How can a small protein grip a mostly helical surface where aromatic and aliphatic side chains lie among charged ones? It has to cover the greasy patches while leaving nearby polar groups with partners or access to water. The target here is a TetR-family transcriptional regulator from Actinomycetes, and the binder is a nanobody. All structures and outcomes come from computation, so real binding may differ.

Target sequence: MQSESRPIGRKRNPIIEEARRRQIIDAAIETVASIGYAQASLSRIAQHAQISKSVISYHFAGKDELLEQVVKQIYDDTWAFIEARLETETTAAGRLRAYIQSNLDYLRSHRSRVLAVGDIVGSHRAADGTPRFATTTDESVITLLTDILRQGLDDGEFRDFDPQVVAVTVGQALIGALSRWAVDPTVDLTAYAIELITLFDRATRK

Starting nanobody: DVQLQESGGGLVQAGGSLRLSCAASGSTLRFIFQGWWRQAPGKEREFVARITSGGSTRLADSVKGRFTISIDSAENTLALQMNRLKPEDTAVYYCFADNFFEYWGQGTQVTVSS

Predicted complex (target, then binder):
């Protein structure tokens, strides 16, 4: 689905306009995280942000566009968080550990964002009634992890294995951690990350 | 917001070449990967090529040796160089980019005549 672009060329300061859009996005995240997707009307988001509904309507065409921008922003922030940690690693094994670690660190430090995006992605539908975001993150994770694992295989860091099968397995293990933590927030994600890193280090090393 | 716009499509004779470009505009997003898919009339959309942020490339078997994917980081422009084109390459070519959210262009028509 293609969202309609807002006109460019308004004479106000673009930095102030972008800051206001970010404020609204942040308020939407907190509202969805606290009362759920179905209850997070534009009026309730406006109340949370302490602004008028018409200010929201100036920046966003409606709830659907706002929540799509929320998902886009959370995913961009998530990738930036992960990528920064991958960039510090010089080996494929290091990048695999950093991927696992940064994923679980993100869950620990960004609970409202994680809950909001999960609810929106699970609930939001395209105009034809299909889920808007179904399966997108799986393909992204599999592609990224397969690339890391293939590089390590090519460089002789790892034992022989099917990199796509292992990539899928790592991705599913991380989904498993998210699922347990979402139900029981007392799950120790720091300890969980150590166990997953140990598991996959032993599974991939020579 | 990210907007992907393809260019460079058109009509070309078999054996010829085309270079497709995809410009990303709007907010400055960093992508896990970018690439090209195509859809021929009456067929499902199919993978053509992708390039990851690390520079690793993958091409569909049907285009290996003929197509090359690249990024011009100075222009933030994705390119697909298509050589030795065949009538079977006739399709709408879609640019895509991914950072957990999928971004798609509107597509550009490539027609290869015999």
């Amino acid at each position: 689905m293609q969202s309609e672009s807002r006109p460019i060329g308004r004479k106000r300061n673009p930095i102030i306009e972008e800051a206001r859009r970010r404020q609204i996005i942040d308020a939407a995240i907190e509202t969805v995280a606290s009362i759920g997707y179905a209850q997070a009307s534009l009026s309730r988001i406006a109340q949370h942000a302490q602004i008028s509904k018409s200010v929201i309507s100036y920046h966003f065409a409606g709830k659907d566009e706002l929540l799509e921008q929320v998902v886009k922003q959370i995913y961009d922030d998530t990738w930036a968080f992960i990528e920064a940690r991958l960039e510090t690693e010089t080996t494929a094994a290091g990048r695999l550990r950093a991927y696992i670690q940064s994923n679980l660190d993100y869950l620990r430090s960004h609970r409202s964002r994680v809950l909001a995006v999960g609810d929106i992605v699970g609930s939001h539908r395209a105009a034809d009634g299909t889920p808007r975001f179904a399966t997108t993150t799986d393909e992204s994770v599999i592609t990224l992890l397969t690339d890391i694992l293939r590089q390590g295989l090519d460089d002789g860091e790892f034992r022989d294995f099917d990199p796509q099968v292992v990539a899928v397995t790592v991705g599913q293990a991380l989904i498993g951690a998210l699922s347990r933590w979402a139900v029981d927030p007392t799950v120790d994600l720091t300890a969980y990350a150590i166990e997953l890193i140990t598991l996959f280090d032993r599974a991939t090393r020579k | 917001d990210v907007q992907l716009q393809e260019s460079g499509g058109g009509l070309v004779q078999a054996g010829g070449s085309l270079r497709l470009s995809c410009a990303a505009s709007g907010s400055t997003l960093r992508f896990i990967f970018q690439g090209w898919w195509r859809q021929a009339p009456g067929k499902e959309r199919e993978f053509v090529a992708r390039i990851t942020s690390g520079g690793s490339t993958r091409l569909a078997d049907s285009v290996k040796g003929r197509f090359t994917i690249s990024i011009d980081s100075a222009e933030n422009t994705l390119a697909l160089q298509m050589n030795r084109l065949k009538p079977e390459d006739t399709a709408v070519y879609y640019c895509f980019a991914d950072n957990f959210f999928e971004y798609w262009g509107q597509g550009t028509q490539v027609t290869v005549s015999s």

Numbering runs sequentially along each chain, without an antibody scheme. Every change is made in the binder, on the template: the best design so far, beginning with this one.

## Variant 1: Polar side chains

Do T52→S/S56→N/N99→S compromise binding?

Prediction: Yes, severely. In the template, T52 and S56 of CDR2 hydrogen-bond to the target's D147, while N99 of CDR3 bonds to its D76 and rests against W79. The replacements are still polar, but their altered shape and reach may spoil these bonds. The variant has no reliable modelled placement, so its contacts are unknown.

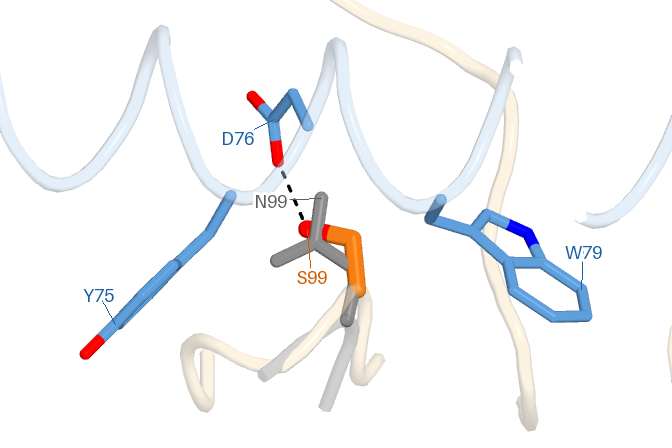
N99→S near the target's Y75, D76 and W79, with the old side chain gray, the new one orange and target residues blue. These views use one predicted model apiece and draw its polar contacts as dashes; some don't hold up in repeat predictions, and the text doesn't count them.

## Variant 2: Across the three loops

Does binding rise after F31→Y/S53→M/F101→T?

Prediction: No, it falls sharply. F31 in CDR1 and S53 in CDR2 only graze the target, whereas F101 in CDR3 nestles against its V71, K72, Y75 and F133. Losing that ring is a plausible cause, though the variant's position is too uncertain to check.

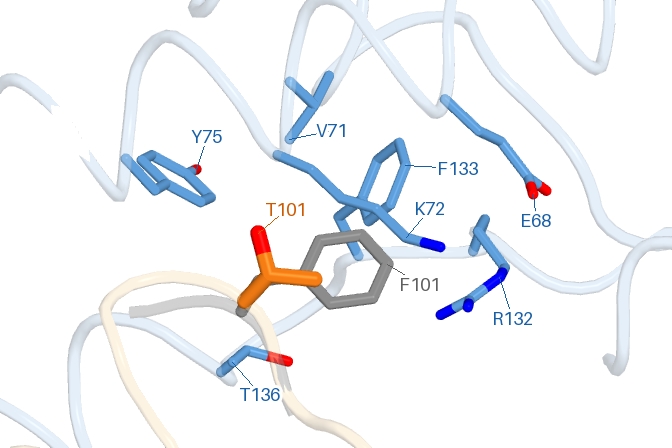
F101→T overlaid on the template's pose, near the target's V71, K72, Y75 and F133.

## Variant 3: Positions 52 and 99

Does T52→N/N99→W help or hurt?

Prediction: It hurts badly. The change at 52 may disturb the bond to the target's D147, and tryptophan at 99 may be too bulky to bond with its D76 as asparagine does. No dependable complex emerges to tell these apart.

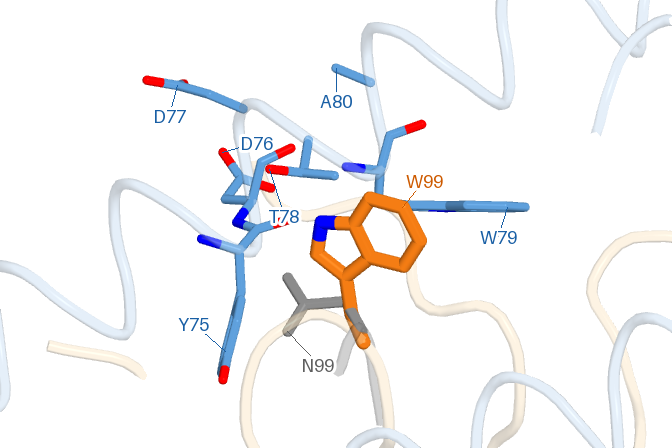
N99→W overlaid on the template's pose, near the target's Y75, D76 and W79.

## Variant 4: Along CDR3

What is your verdict on N99→M/Y103→Q: a help, a hindrance or neither?

Prediction: A major hindrance. Methionine cannot supply N99's hydrogen bond to the target's D76, and glutamine removes the ring lying against its K72. Either loss could matter, and the binding arrangement is unresolved.

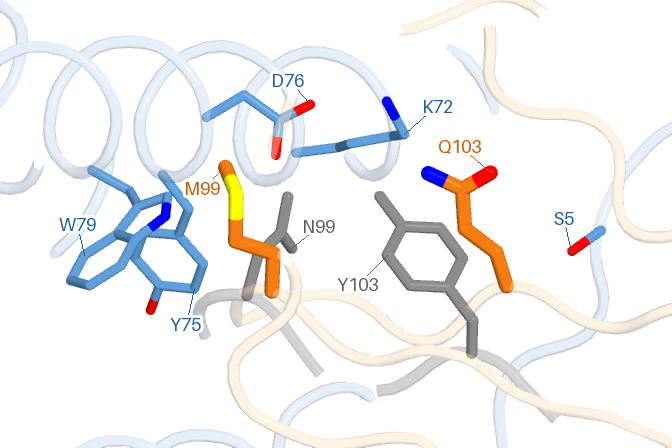
N99→M/Y103→Q beside the target's K72, Y75, D76 and W79.

## Variant 5: Larger side chains

Do S56→I/D98→H/N99→F reduce affinity for the target?

Prediction: Yes, it seems to drop steeply. The original residues hydrogen-bond to the target's D147, S140 and D76, respectively, and the variant has no trustworthy placement. Four substitutions at 99 have now fared poorly, suggesting that asparagine suits this template, although none is tested alone.

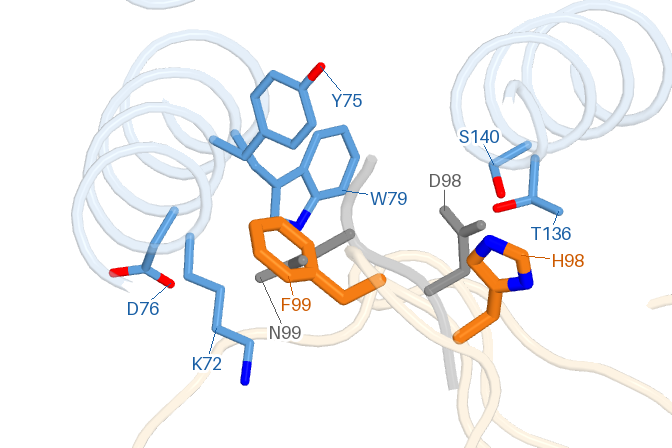
N99→F/D98→H beside the target's D76, W79, T136 and S140.

## Variant 6: Two phenylalanines

Tell me whether F31→P/F101→T compromises binding.

Prediction: Yes, heavily, and the binder's position becomes uncertain. Threonine again replaces the ring that covers the target's patch around Y75 and F133. Proline could also distort CDR1, so position 101 cannot take all the blame.

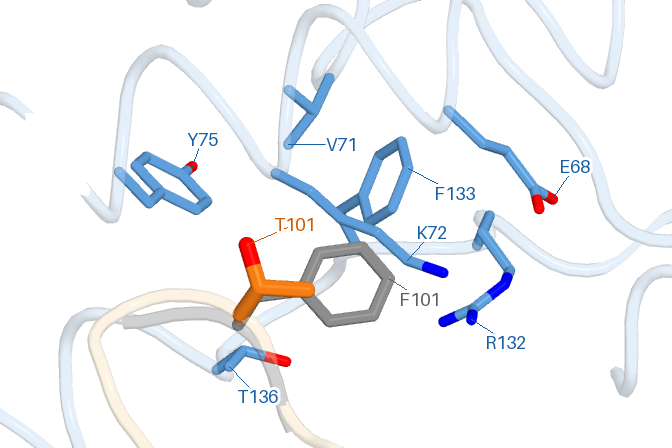
F101→T overlaid on the template's pose, with the target's V71, K72, Y75 and F133.

## Variant 7: Positions 30 and 100

Determine whether binding rises after R30→T/F100→Y.

Prediction: No, it falls a long way. R30 in CDR1 forms salt bridges with the target's E83 and E87, which threonine cannot do. F100 in CDR3 sits among the target's Y75, T78, W79, I82 and S140, where an added hydroxyl might not fit. Without a credible complex, both explanations remain guesses.

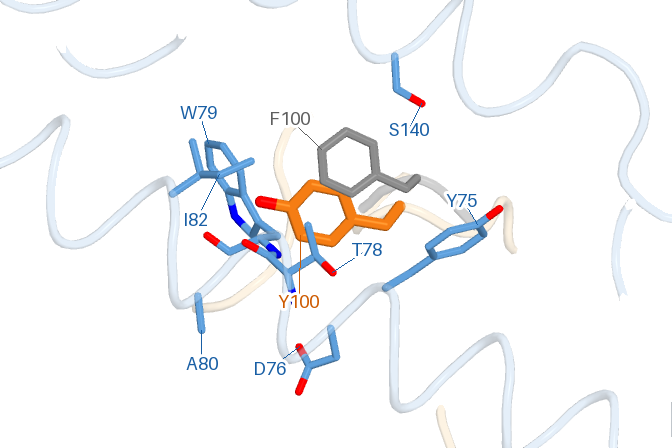
F100→Y overlaid on the template's pose, near the target's Y75, T78, W79, I82 and S140.

## Variant 8: Acid to amide

Does E102→Q help or hurt?

Prediction: It helps. E102 in CDR3 simply leans against the target's T136. Glutamine keeps that contact and adds hydrogen bonds to the T136 backbone and to S140. An amide can donate hydrogen bonds where a carboxylate only accepts them, which probably explains the gain. Elsewhere, the binder's T28 takes over from L29 against the target's D76. This variant becomes the template.

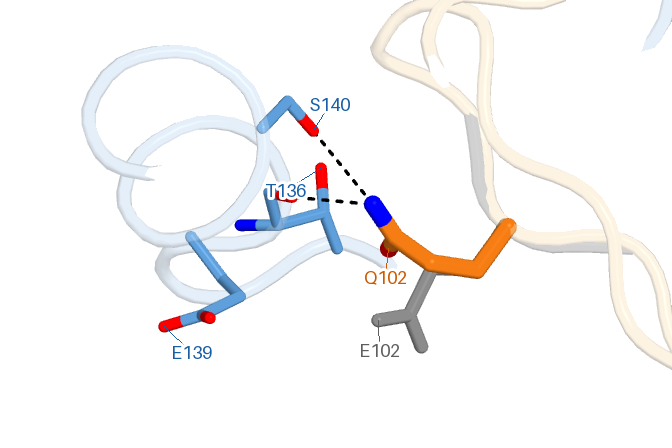
E102→Q beside the target's T136, E139 and S140.

## Variant 9: Positions 31 and 56

What is your verdict on F31→W/S56→L?

Prediction: A help. Leucine gives up serine's bond to the target's D147 but reaches its I148 and Q151, plausibly burying more nonpolar surface. Position 31, previously just brushing the target's W79, now makes a backbone hydrogen bond to it. CDR1 also resettles, with L29 and R30 engaging the target's D76 in place of T28. The two changes cannot be credited separately, and both pass into the template.

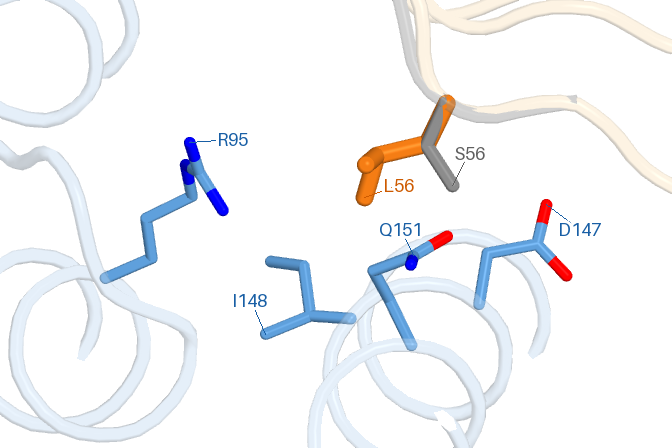
S56→L near the target's R95, D147, I148 and Q151, with the old binder overlaid on the new pose.

## Variant 10: CDR1 and CDR2

Do T28→S/W31→F/R58→Y reduce affinity?

Prediction: No, it seems to increase. R58 in CDR2 lies against the target's R150, bringing two positive charges together. Tyrosine keeps the contact without the repulsion, the likeliest source of the gain. Position 28 only skims the target's D76 either way. Restoring F31 preserves the backbone bond to the target's W79, so that bond does not need tryptophan. The template takes all three changes.

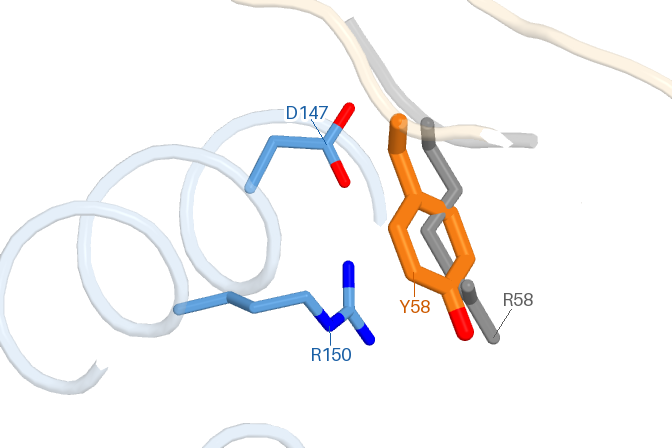
R58→Y beside the target's D147 and R150.

## Variant 11: Histidine and asparagine

Do R30→H/F100→N compromise binding?

Prediction: Yes, severely. In this template, R30 pairs with the target's D76 and E83 and lies along W79 and A80, while F100 touches its Y75 and T137. Histidine is shorter than arginine and mostly neutral, and asparagine offers little nonpolar surface. Both may contribute, but the variant cannot be placed reliably.

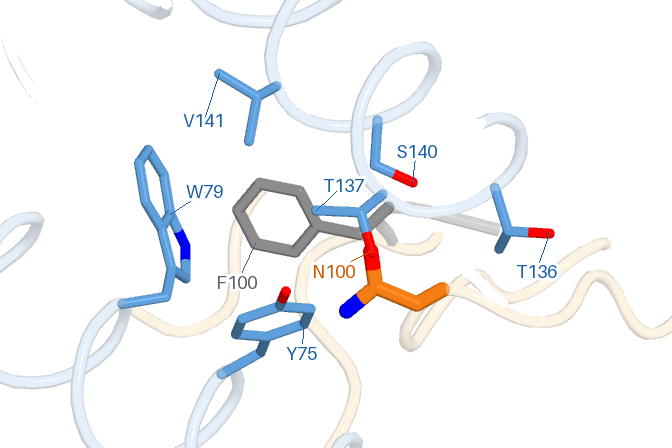
F100→N near the target's Y75, W79, T136 and T137.

## Variant 12: Rings to serines

Does binding rise after Y58→S/F101→S?

Prediction: No, it falls sharply. S58 loses tyrosine's contact with the target's R150 and scarcely reaches D147. S101 only grazes the target's K72, abandoning Y75 and F133. The binder's R30 also loses its salt bridge to the target's D76. Small side chains apparently leave too much of these patches uncovered.

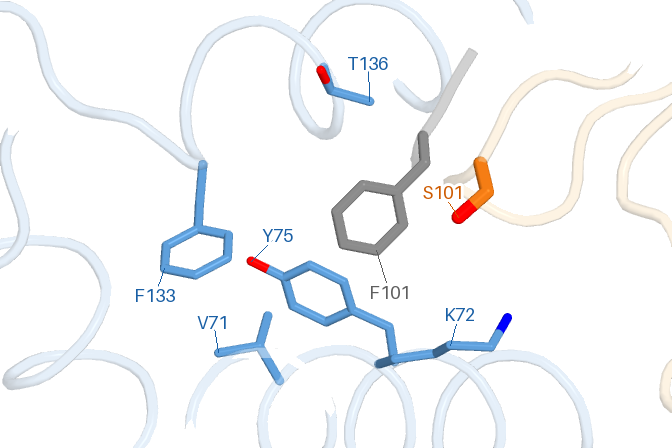
F101→S beside the target's V71, K72, Y75, F133 and T136.

## Variant 13: Positions 33, 53 and 56

Does F33→L/S53→A/L56→D help or hurt?

Prediction: It hurts considerably. In CDR1, L33 keeps phenylalanine's contact with the target's T143 and trades S140 for L144. A53 loses serine's hydrogen bond to the target's E83. D56 still touches the target's I148 and Q151 and gains a salt bridge to R95, but also lies against D147, another acid. That proximity, the lost hydrogen bond and the loss of the binder's R30 bridge to the target's D76 may outweigh the new pairing.

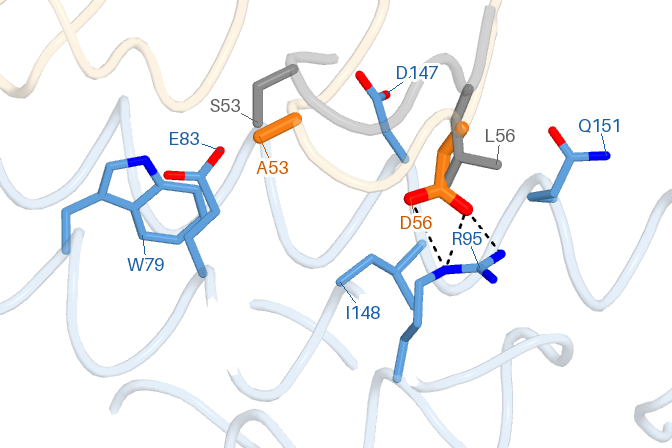
L56→D/S53→A with the target's W79, E83, R95, D147, I148 and Q151.

## Variant 14: Isoleucine and glutamine

Is R30→I/F100→Q a help, a hindrance or neither?

Prediction: A major hindrance, with no dependable complex. Isoleucine cannot pair with the target's D76 and E83, and glutamine removes the ring beside its Y75. Positions 30 and 100 have changed together each time, so their separate importance is unknown.

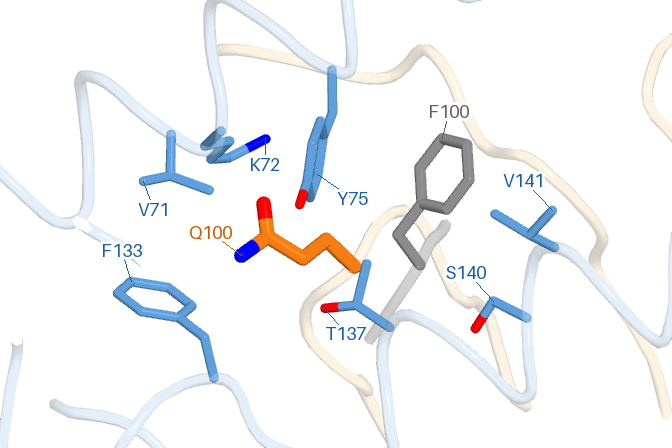
F100→Q near the target's Y75, F133, T137 and S140.

## Variant 15: Position 32

Does I32→R reduce affinity?

Prediction: Yes, it seems to decrease greatly. I32 in CDR1 fits against the target's W79 and L144. Arginine keeps W79 and finds a salt bridge with D138, but loses L144. The binder shifts, breaking the bridges from its D1 and R30 to the target's K72 and D76, respectively. A long, charged side chain appears to suit this greasy spot poorly.

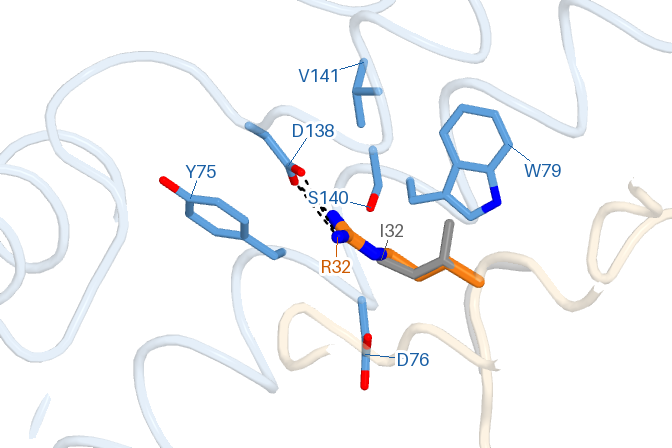
I32→R near the target's W79, D138, S140 and V141, with the old binder overlaid on the new pose.

## What this target wants

The best design is variant 10, which differs from the start by T28→S/S56→L/R58→Y/E102→Q. It is predicted to bind far better, with a confidently modelled interface.

Final nanobody: DVQLQESGGGLVQAGGSLRLSCAASGSSLRFIFQGWWRQAPGKEREFVARITSGGLTYLADSVKGRFTISIDSAENTLALQMNRLKPEDTAVYYCFADNFFQYWGQGTQVTVSS

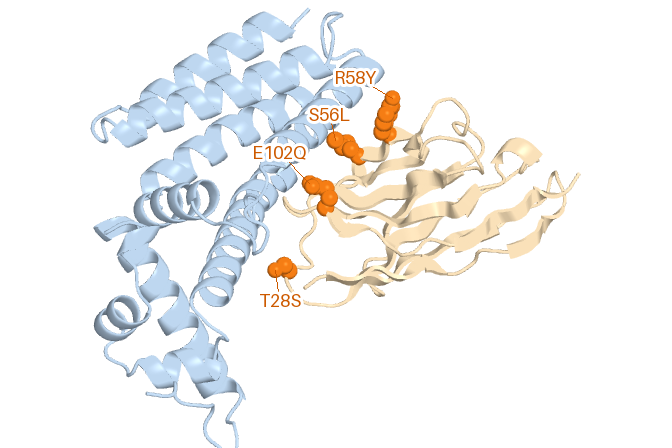
The final complex, with the target pale blue, the binder pale orange and side chains that differ from the start as orange spheres.

The predictions favor nonpolar side chains at the core: binder I32 against the target's W79 and L144, F33 against its T143, and F100 and F101 around its Y75. Toward the edge, they favor binder L56 against the target's I148 and Q151, and a neutral aromatic ring at 58 against its R150.

They also favor well-placed polar partners: an amide at binder position 102 for the target's T136 and S140, R30 for its D76 and E83, S53 for its E83, and D98 for its S140. Keeping N99 looks prudent, although it has no notable contact in the final complex.

The predictions discourage shrinking the interface rings, putting arginine at 32 and setting like charges side by side, and a new salt bridge does not guarantee a gain. Only Q102 and I32 are supported by single changes; the other preferences are inferred from grouped changes and modelled contacts.